# Shaping a minibinder against a bacterial cupin

A phenylalanine on a loop of the target, a bacterial cupin, offered an aromatic surface in a site otherwise rich in charged and polar side chains. Facing it was an 85-residue minibinder with three helices and a short C-terminal tail.

Target sequence: MIHRAKDLKCEIREKMRGGNGKVKIEHFWEAGKDLKAKTRLCAKLTLEPGDSIGFHTHDNEEEVYIITRGEAEAEDNGKTEKLFPGDTILTGGGAGHSIKSVGKEPLEVIAVIHCYQ

Starting binder sequence: NLAALYAKNGDALTPADKADITRLQKGLNRMMQRDARPYIRQLRRIDRQLARTSSRRTRAALLDEYARVFGRVREVRAKYGFNYP

Predicted structure:
């Protein structure tokens, strides 16, 4: 199956997980509709400068963040680091993370969530 | 309590606040998994039926049922605050 970038299902979440501002979510594929594997998210996240996703945990699942544009300040398992395009984060098994857009350009992140069951 | 912690200024959480968020989310996840279990079992049954059928019409009907049942799993997740990435 091929999905064109202009046709992606888009949603906007405000104050996501107690974060600042909003997150644009563009679903590459919809879980349960398109995706049959135990993947509940496969999407591009866009955060304008200063916007964030607040601290939260992933239980019985893991999330991959792939930075593709902009700059991030991310917390993962108690460590806070600055991240650039090409950098990745893996958080799961009850661990928590947060992420903030800290550059001049919008932060773009590819996010994939794999459920353990 | 979780909503109160999120409203407490998301960028100013203490280590104790993060520990409370972790504990509360773990408890909510257990309740969510319990409530979702009948629907997850239905999804597994549909997957087995899809693996055994060669009929295009039966396959299309099973895929539609899969999407509908998955929607119920999302509703259960949303009830416990797990309706986002």
């Amino acid at each position: 199956m091929i999905h064109r970038a202009k046709d992606l299902k888009c949603e906007i979440r405000e104050k996501m997980r107690g974060g600042n501002g909003k997150v644009k979510i563009e679903h590459f594929w919809e879980a349960g509709k398109d995706l049959k594997a135990k993947t509940r998210l496969c999407a591009k996240l866009t955060l304008e400068p200063g916007d964030s996703i607040g601290f939260h945990t992933h239980d019985n699942e893991e999330e991959v963040y792939i930075i593709t544009r902009g700059e991030a300040e991310a917390e993962d398992n108690g460590k806070t680091e600055k991240l650039f395009p090409g950098d990745t984060i893996l958080t799961g098994g009850g661990a928590g993370h947060s992420i903030k857009s800290v550059g001049k350009e919008p932060l773009e992140v590819i996010a994939v969530i794999h459920c353990y069951q | 309590n979780l909503a109160a912690l999120y409203a407490k200024n998301g960028d100013a959480l203490t280590p104790a606040d993060k520990a409370d968020i972790t504990r509360l989310q773990k408890g909510l996840n257990r309740m969510m998994q319990r409530d979702a279990r009948p629907y997850i079992r239905q999804l597994r049954r549909i997957d087995r039926q899809l693996a055994r059928t060669s009929s295009r019409r039966t396959r299309a009907a099973l895929l539609d049922e899969y999407a509908r049942v998955f929607g119920r799993v999302r509703e259960v997740r949303a009830k416990y605050g797990f309706n986002y990435p």

That phenylalanine, target F55, lay against the binder's second helix, while the third helix passed target R40 and the tail reached target M16. Below, residues belong to the binder unless marked as the target's. All structures were computed, and each effect came from comparing predicted interfaces rather than from measurement.

## 1. N83D/Y84G

Predicted binding strength for the N83D/Y84G variant was higher than for the starting design. In the tail, N83 had only grazed target R13, whereas the negatively charged aspartate formed a salt bridge and a backbone hydrogen bond with it. Glycine gave up the tyrosine's contacts with target R13 and M16 but kept the backbone hydrogen bond to target R40. Charge pairing, a more flexible tail or both may have helped. This variant became the running best.

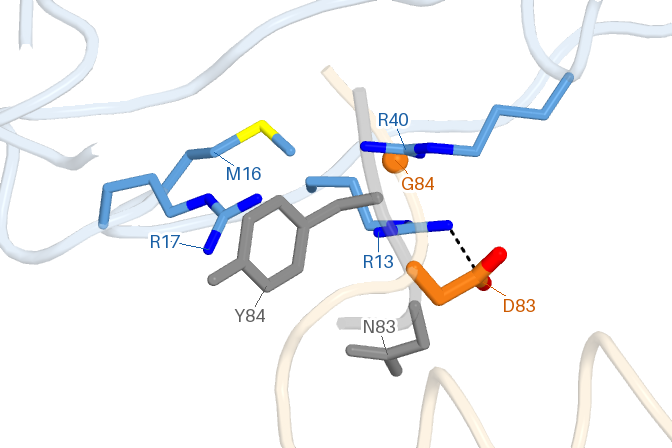
N83D and Y84G, with old side chains gray, new ones orange, and target R13, M16, R17 and R40 blue. Dashes in these pictures mark polar contacts in a single prediction; only those that persist from model to model count as bonds in the text.

## 2. I21W

In summary, I21W was a predicted setback. On helix 2, isoleucine had rested against target F55, and tryptophan extended that contact to target H56. The added contact does not explain the loss, though the bulky ring may have fitted awkwardly.

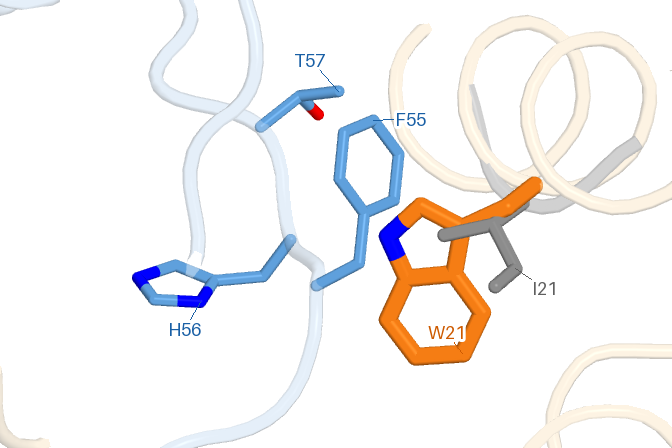
I21W beside target F55, H56 and T57.

## 3. K26R

Versus the running best, K26R was predicted to bind about equally well. This helix 2 lysine had skimmed target D59, and arginine merely added a brush with target G94. Exchanging positive side chains at the rim apparently mattered little, and lysine stayed.

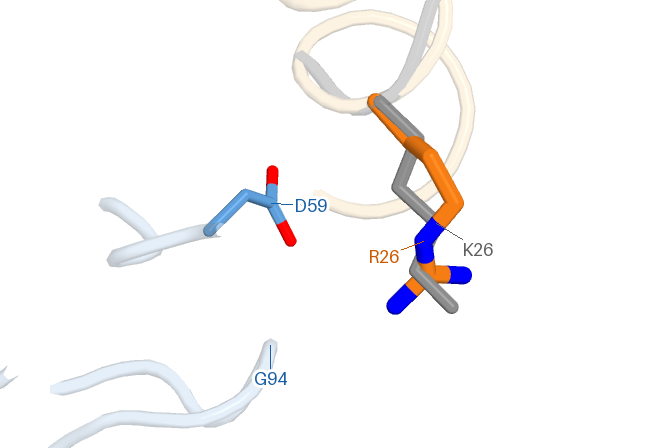
K26R near target D59 and G94.

## 4. L13I/P85M

Under L13I/P85M, the modelled interface became weaker. Loop position 13 hardly reached target F55 with either side chain. At the C-terminus, methionine met the same hydrophobic cluster as proline, target M16, I25, L41 and L45, but its backbone bonded to target H56 in place of target R17. G81 also lost its hydrogen bond to that arginine. The longer side chain may have shifted the tail, although neither mutation was tested alone.

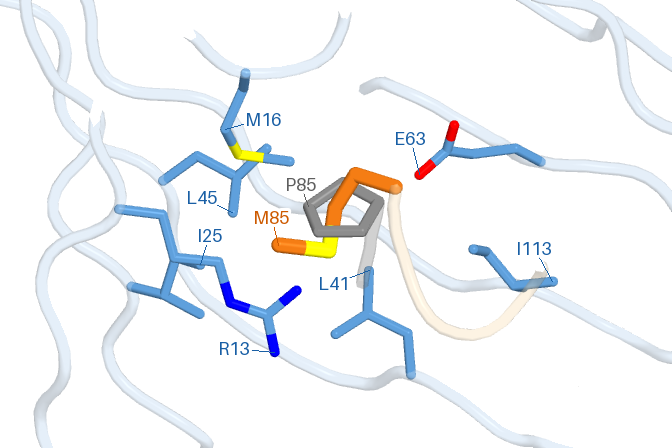
P85M among target M16, I25, L41 and L45.

## 5. F82L

Computed binding strength for the F82L variant exceeded that of the running best. The backbone of this tail residue had been hydrogen-bonded to target R40, while leucine made only glancing contact with target R17 and R40. R44 also lost a hydrogen bond to target Q117. These contacts do not account for the gain, but L82 was carried forward.

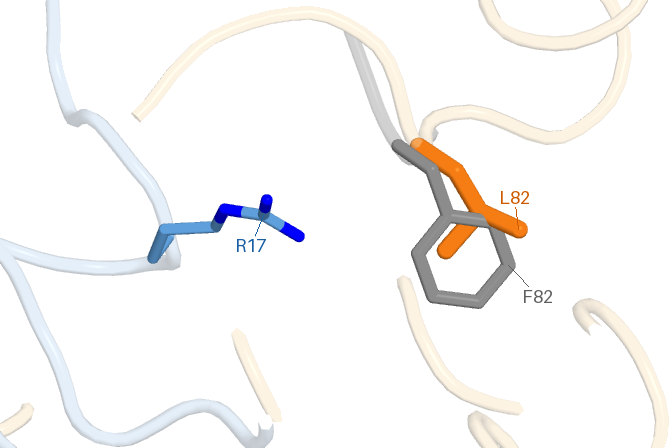
F82L next to target R17.

## 6. R77Q/G84W

R77Q/G84W amounted to a setback in the prediction. On helix 3, R77 had leaned against target R40, despite their like charges, and formed a salt bridge with target E61. Neutral glutamine scarcely engaged either. Tryptophan at 84 covered target R13 and M16, while D83 lost its backbone hydrogen bond to target R13. Either the missing charge pair or a crowded tail could have been responsible.

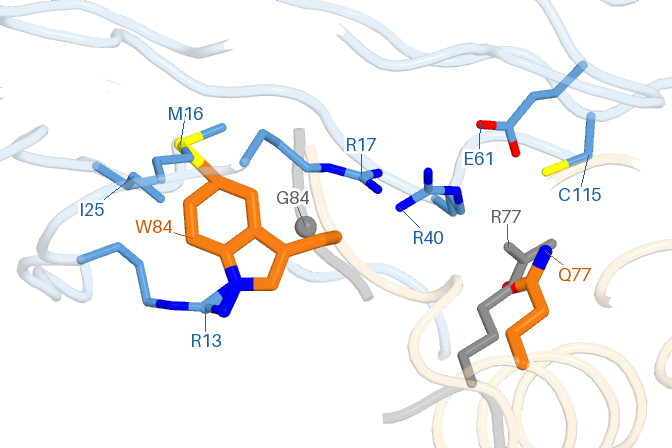
R77Q and G84W with target R13, M16, R17, R40 and E61.

## 7. I21T/L82F

Compared with the running best, I21T/L82F was expected to bind worse. Threonine still met target F55, though a small polar side chain generally suits an aromatic face less well than isoleucine. Position 82 remained at the fringe of target R17 and R40. Because L82F undid an earlier gain, the reversal alone might explain the result.

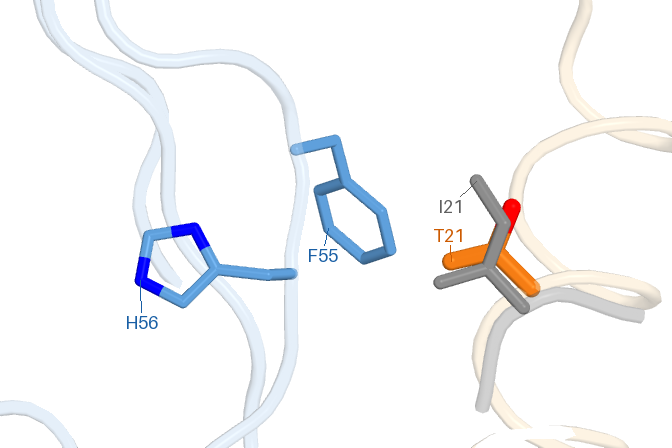
I21T facing target F55 and H56.

## 8. A67R/G84E

With A67R/G84E, the predicted interface weakened. Position 67 on helix 3 stayed in marginal contact with target G32 and K33. Glutamate at 84 formed a salt bridge with target R17, but D83 lost its salt bridge and hydrogen bond to target R13, and P85 left target L45. The new charge pair may have come at the expense of its neighbours.

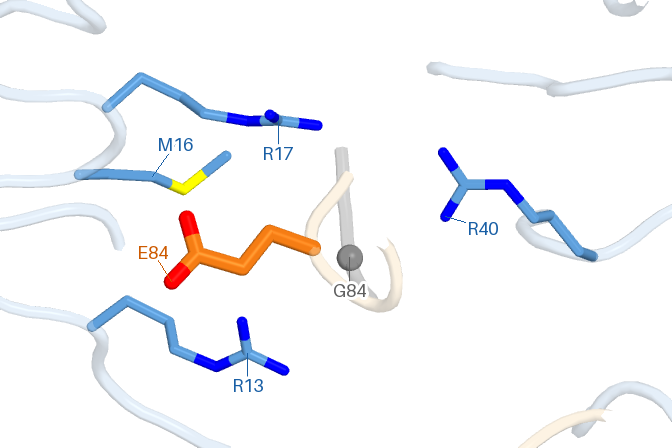
G84E amid target R13, M16, R17 and R40.

## 9. P85A

Modelled binding strength for the P85A variant seemed level with the running best. Alanine retained target M16 and L45, lost target I25 and L41, and moved its backbone hydrogen bond from target R17 to target H56. Partial coverage of the hydrophobic cluster apparently sufficed. Since the same bond switch occurred with methionine, it was probably not the sole cause of the loss in variant 4. Proline was kept.

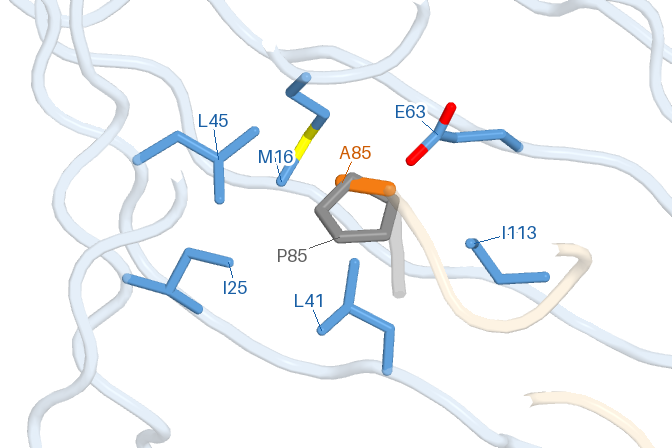
P85A with target M16, I25, L41 and L45.

## 10. I21K/G84Y

The computed verdict on I21K/G84Y was a large setback. Lysine stayed against target F55 and hydrogen-bonded to the backbone of target R17 and F55, but it put a charge where a hydrophobic side chain had been. Tyrosine lay against target R13 and R17, while P85 lost its bond to the latter and Q25 lost close packing with target T57. Partial burial of a charge and renewed bulk in the tail were both plausible costs.

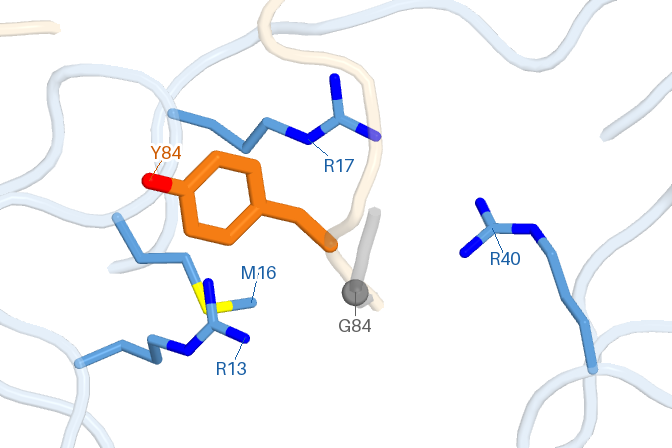
G84Y beside target R13, M16, R17 and R40.

## 11. T22V

Against the running best, T22V was modelled as binding about equally well. Threonine on helix 2 had contacted target T57, and the similarly shaped valine touched target F55 too. The hydroxyl therefore seemed dispensable, but removing it brought no advantage, and T22 remained.

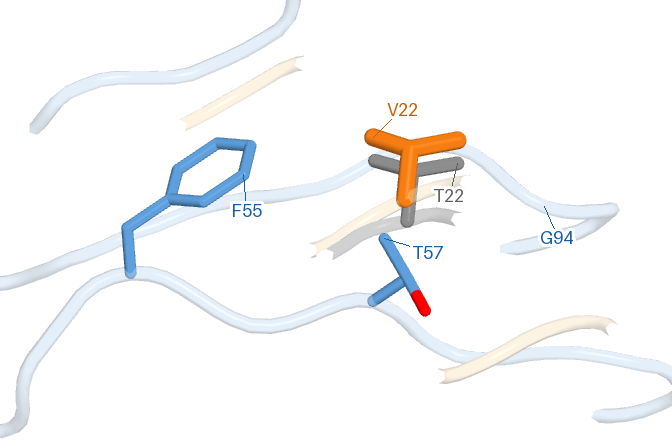
T22V near target F55, T57 and G94.

## 12. Y6L/G84L

Under Y6L/G84L, the interface was predicted to become weaker. Leucine on helix 1 preserved the tyrosine's contacts with target R17 and G18, and leucine at 84 added packing and a backbone hydrogen bond to target R17. Elsewhere, salt bridges formed with target K36 and K38, but Q25 lost packing with target T57, as did F70 with target A31 and G32. A side chain at 84 may have shifted the binder, although Y6L could have contributed.

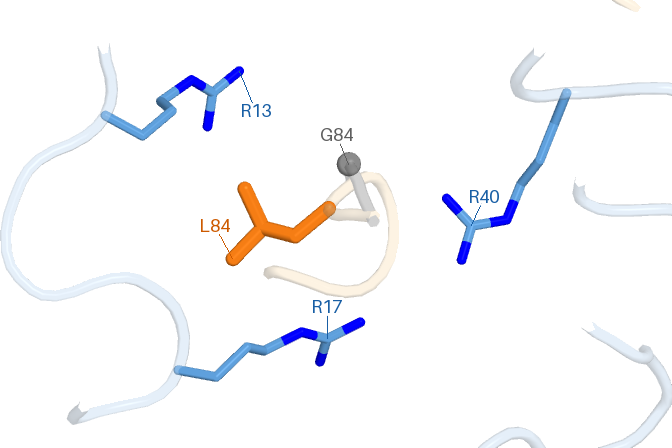
G84L with target R13, R17 and R40.

## 13. G10P/I40F

Expected binding strength for the G10P/I40F variant was higher than for the running best. Glycine in the loop after helix 1 had just brushed target G18, whereas proline settled against target G19 and N20. On helix 2, I40 had lacked a steady partner, and phenylalanine reached target Q117. Added surface at either position, or a stiffer loop, may have outweighed the loss of the salt bridge between R77 and target E61. Both mutations were carried forward.

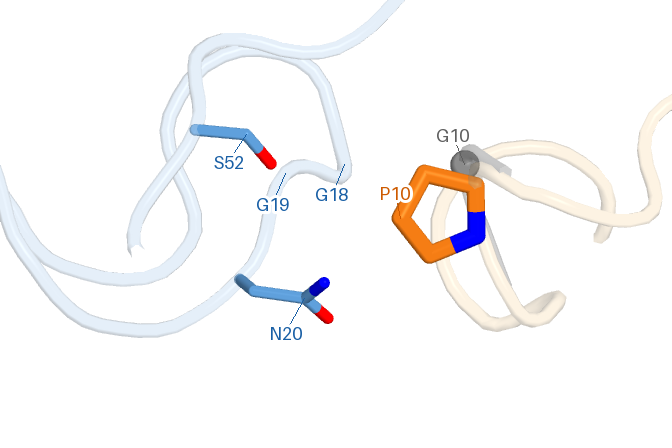
G10P alongside target G18, G19, N20 and S52.

## 14. R74L

In sum, R74L was a predicted improvement. Arginine on helix 3 had made little contact with target A31, while leucine nestled against target A31 and R40. R77 regained its salt bridge with target E61, and N29 gained a hydrogen bond to target D59. Leucine probably suited the alanine and the nonpolar stem of the target arginine, while removing a positive charge near the latter. It joined the running best.

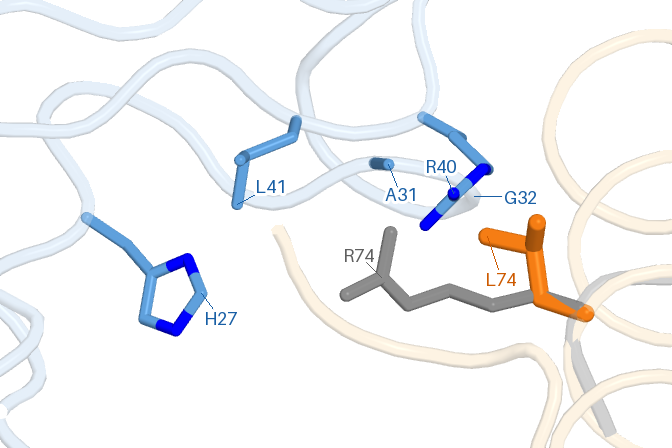
R74L near target A31, G32 and R40.

## 15. Y6Q/P85V

Versus the running best, Y6Q/P85V was computed to bind about as well. Glutamine maintained the contacts with target R17 and G18. Valine covered the same hydrophobic cluster as proline, and G84 gained a backbone hydrogen bond to target R17 as position 85 lost one. These largely preserved contacts were consistent with the outcome, and neither mutation was adopted.

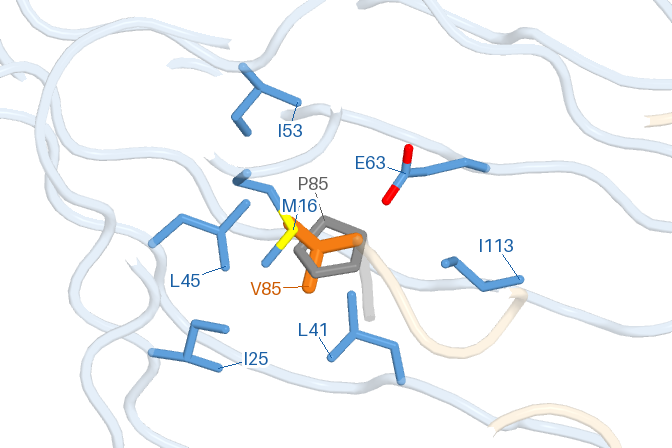
P85V among target M16, I25, L41 and L45.

## 16. N29V/D47E

With N29V/D47E, the modelled interface became neither stronger nor weaker. On helix 2, valine stayed against target D59 but could not supply the asparagine's hydrogen bond. Glutamate, longer than aspartate, turned a faint contact with target K38 into a salt bridge. The effects may have cancelled, or both may have been small. The running best was unchanged.

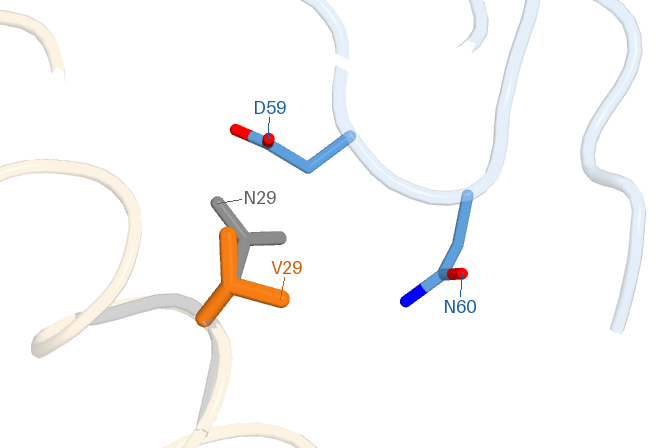
N29V beside target D59 and N60.

## 17. I21M

Predicted binding strength for the I21M variant was about level with the running best. Methionine lay against target F55 as isoleucine had, suggesting that another medium-sized hydrophobic side chain could serve. Elsewhere, P85 gained contact with target I53 and N29 lost its hydrogen bond to target D59. Isoleucine was retained.

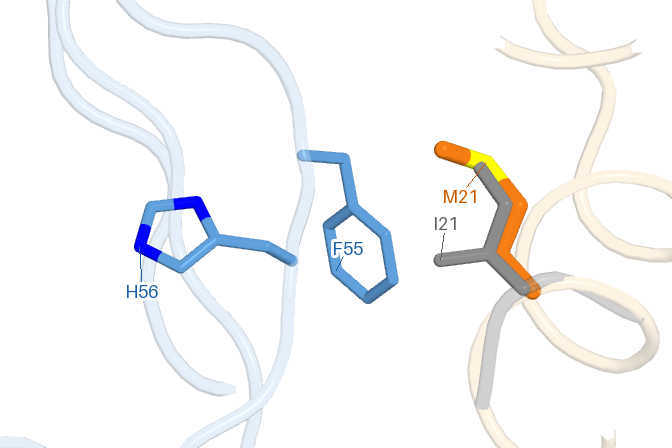
I21M facing target F55 and H56.

## What this target wanted from a binder

The overall best was variant 14, which carried G10P/I40F/R74L/F82L/N83D/Y84G. It ranked far above the start, and its interface was predicted with confidence.

Final binder sequence: NLAALYAKNPDALTPADKADITRLQKGLNRMMQRDARPYFRQLRRIDRQLARTSSRRTRAALLDEYARVFGRVLEVRAKYGLDGP

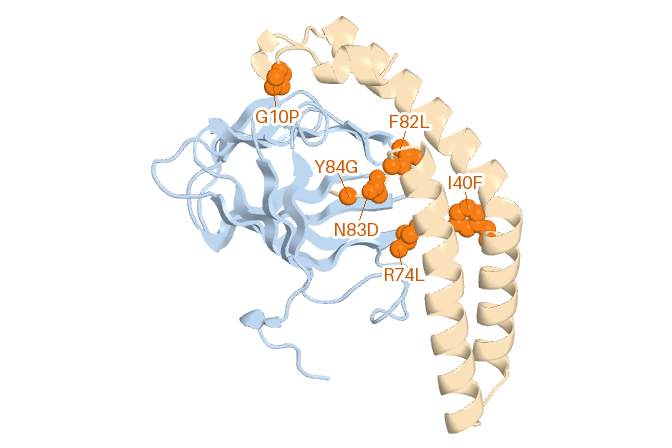
The final complex, with the target pale blue, the binder pale orange and side chains that differ from the start as orange spheres.

The predictions favored a tail with leucine at 82, aspartate at 83 paired with target R13, and glycine at 84 bonded through its backbone to target R40. Position 85 accepted a compact nonpolar residue, whether proline, valine or alanine, against target M16 and L45.

On helix 2, they favored isoleucine or methionine at 21 against target F55, flanked by K18 pairing with target E75 and Q25 bonding to target T57, neither of which was varied. On helix 3, leucine was preferred to arginine at 74, between F70 on target R40 and C115 and R77 paired with target E61. Proline at 10 and phenylalanine at 40 were favored as a pair.

The predictions argued against tryptophan at 21 and phenylalanine at 82. Less certainly, since these mutations always came with another, they also disfavored lysine at 21, glutamine at 77, methionine at 85 and every replacement tried for glycine at 84.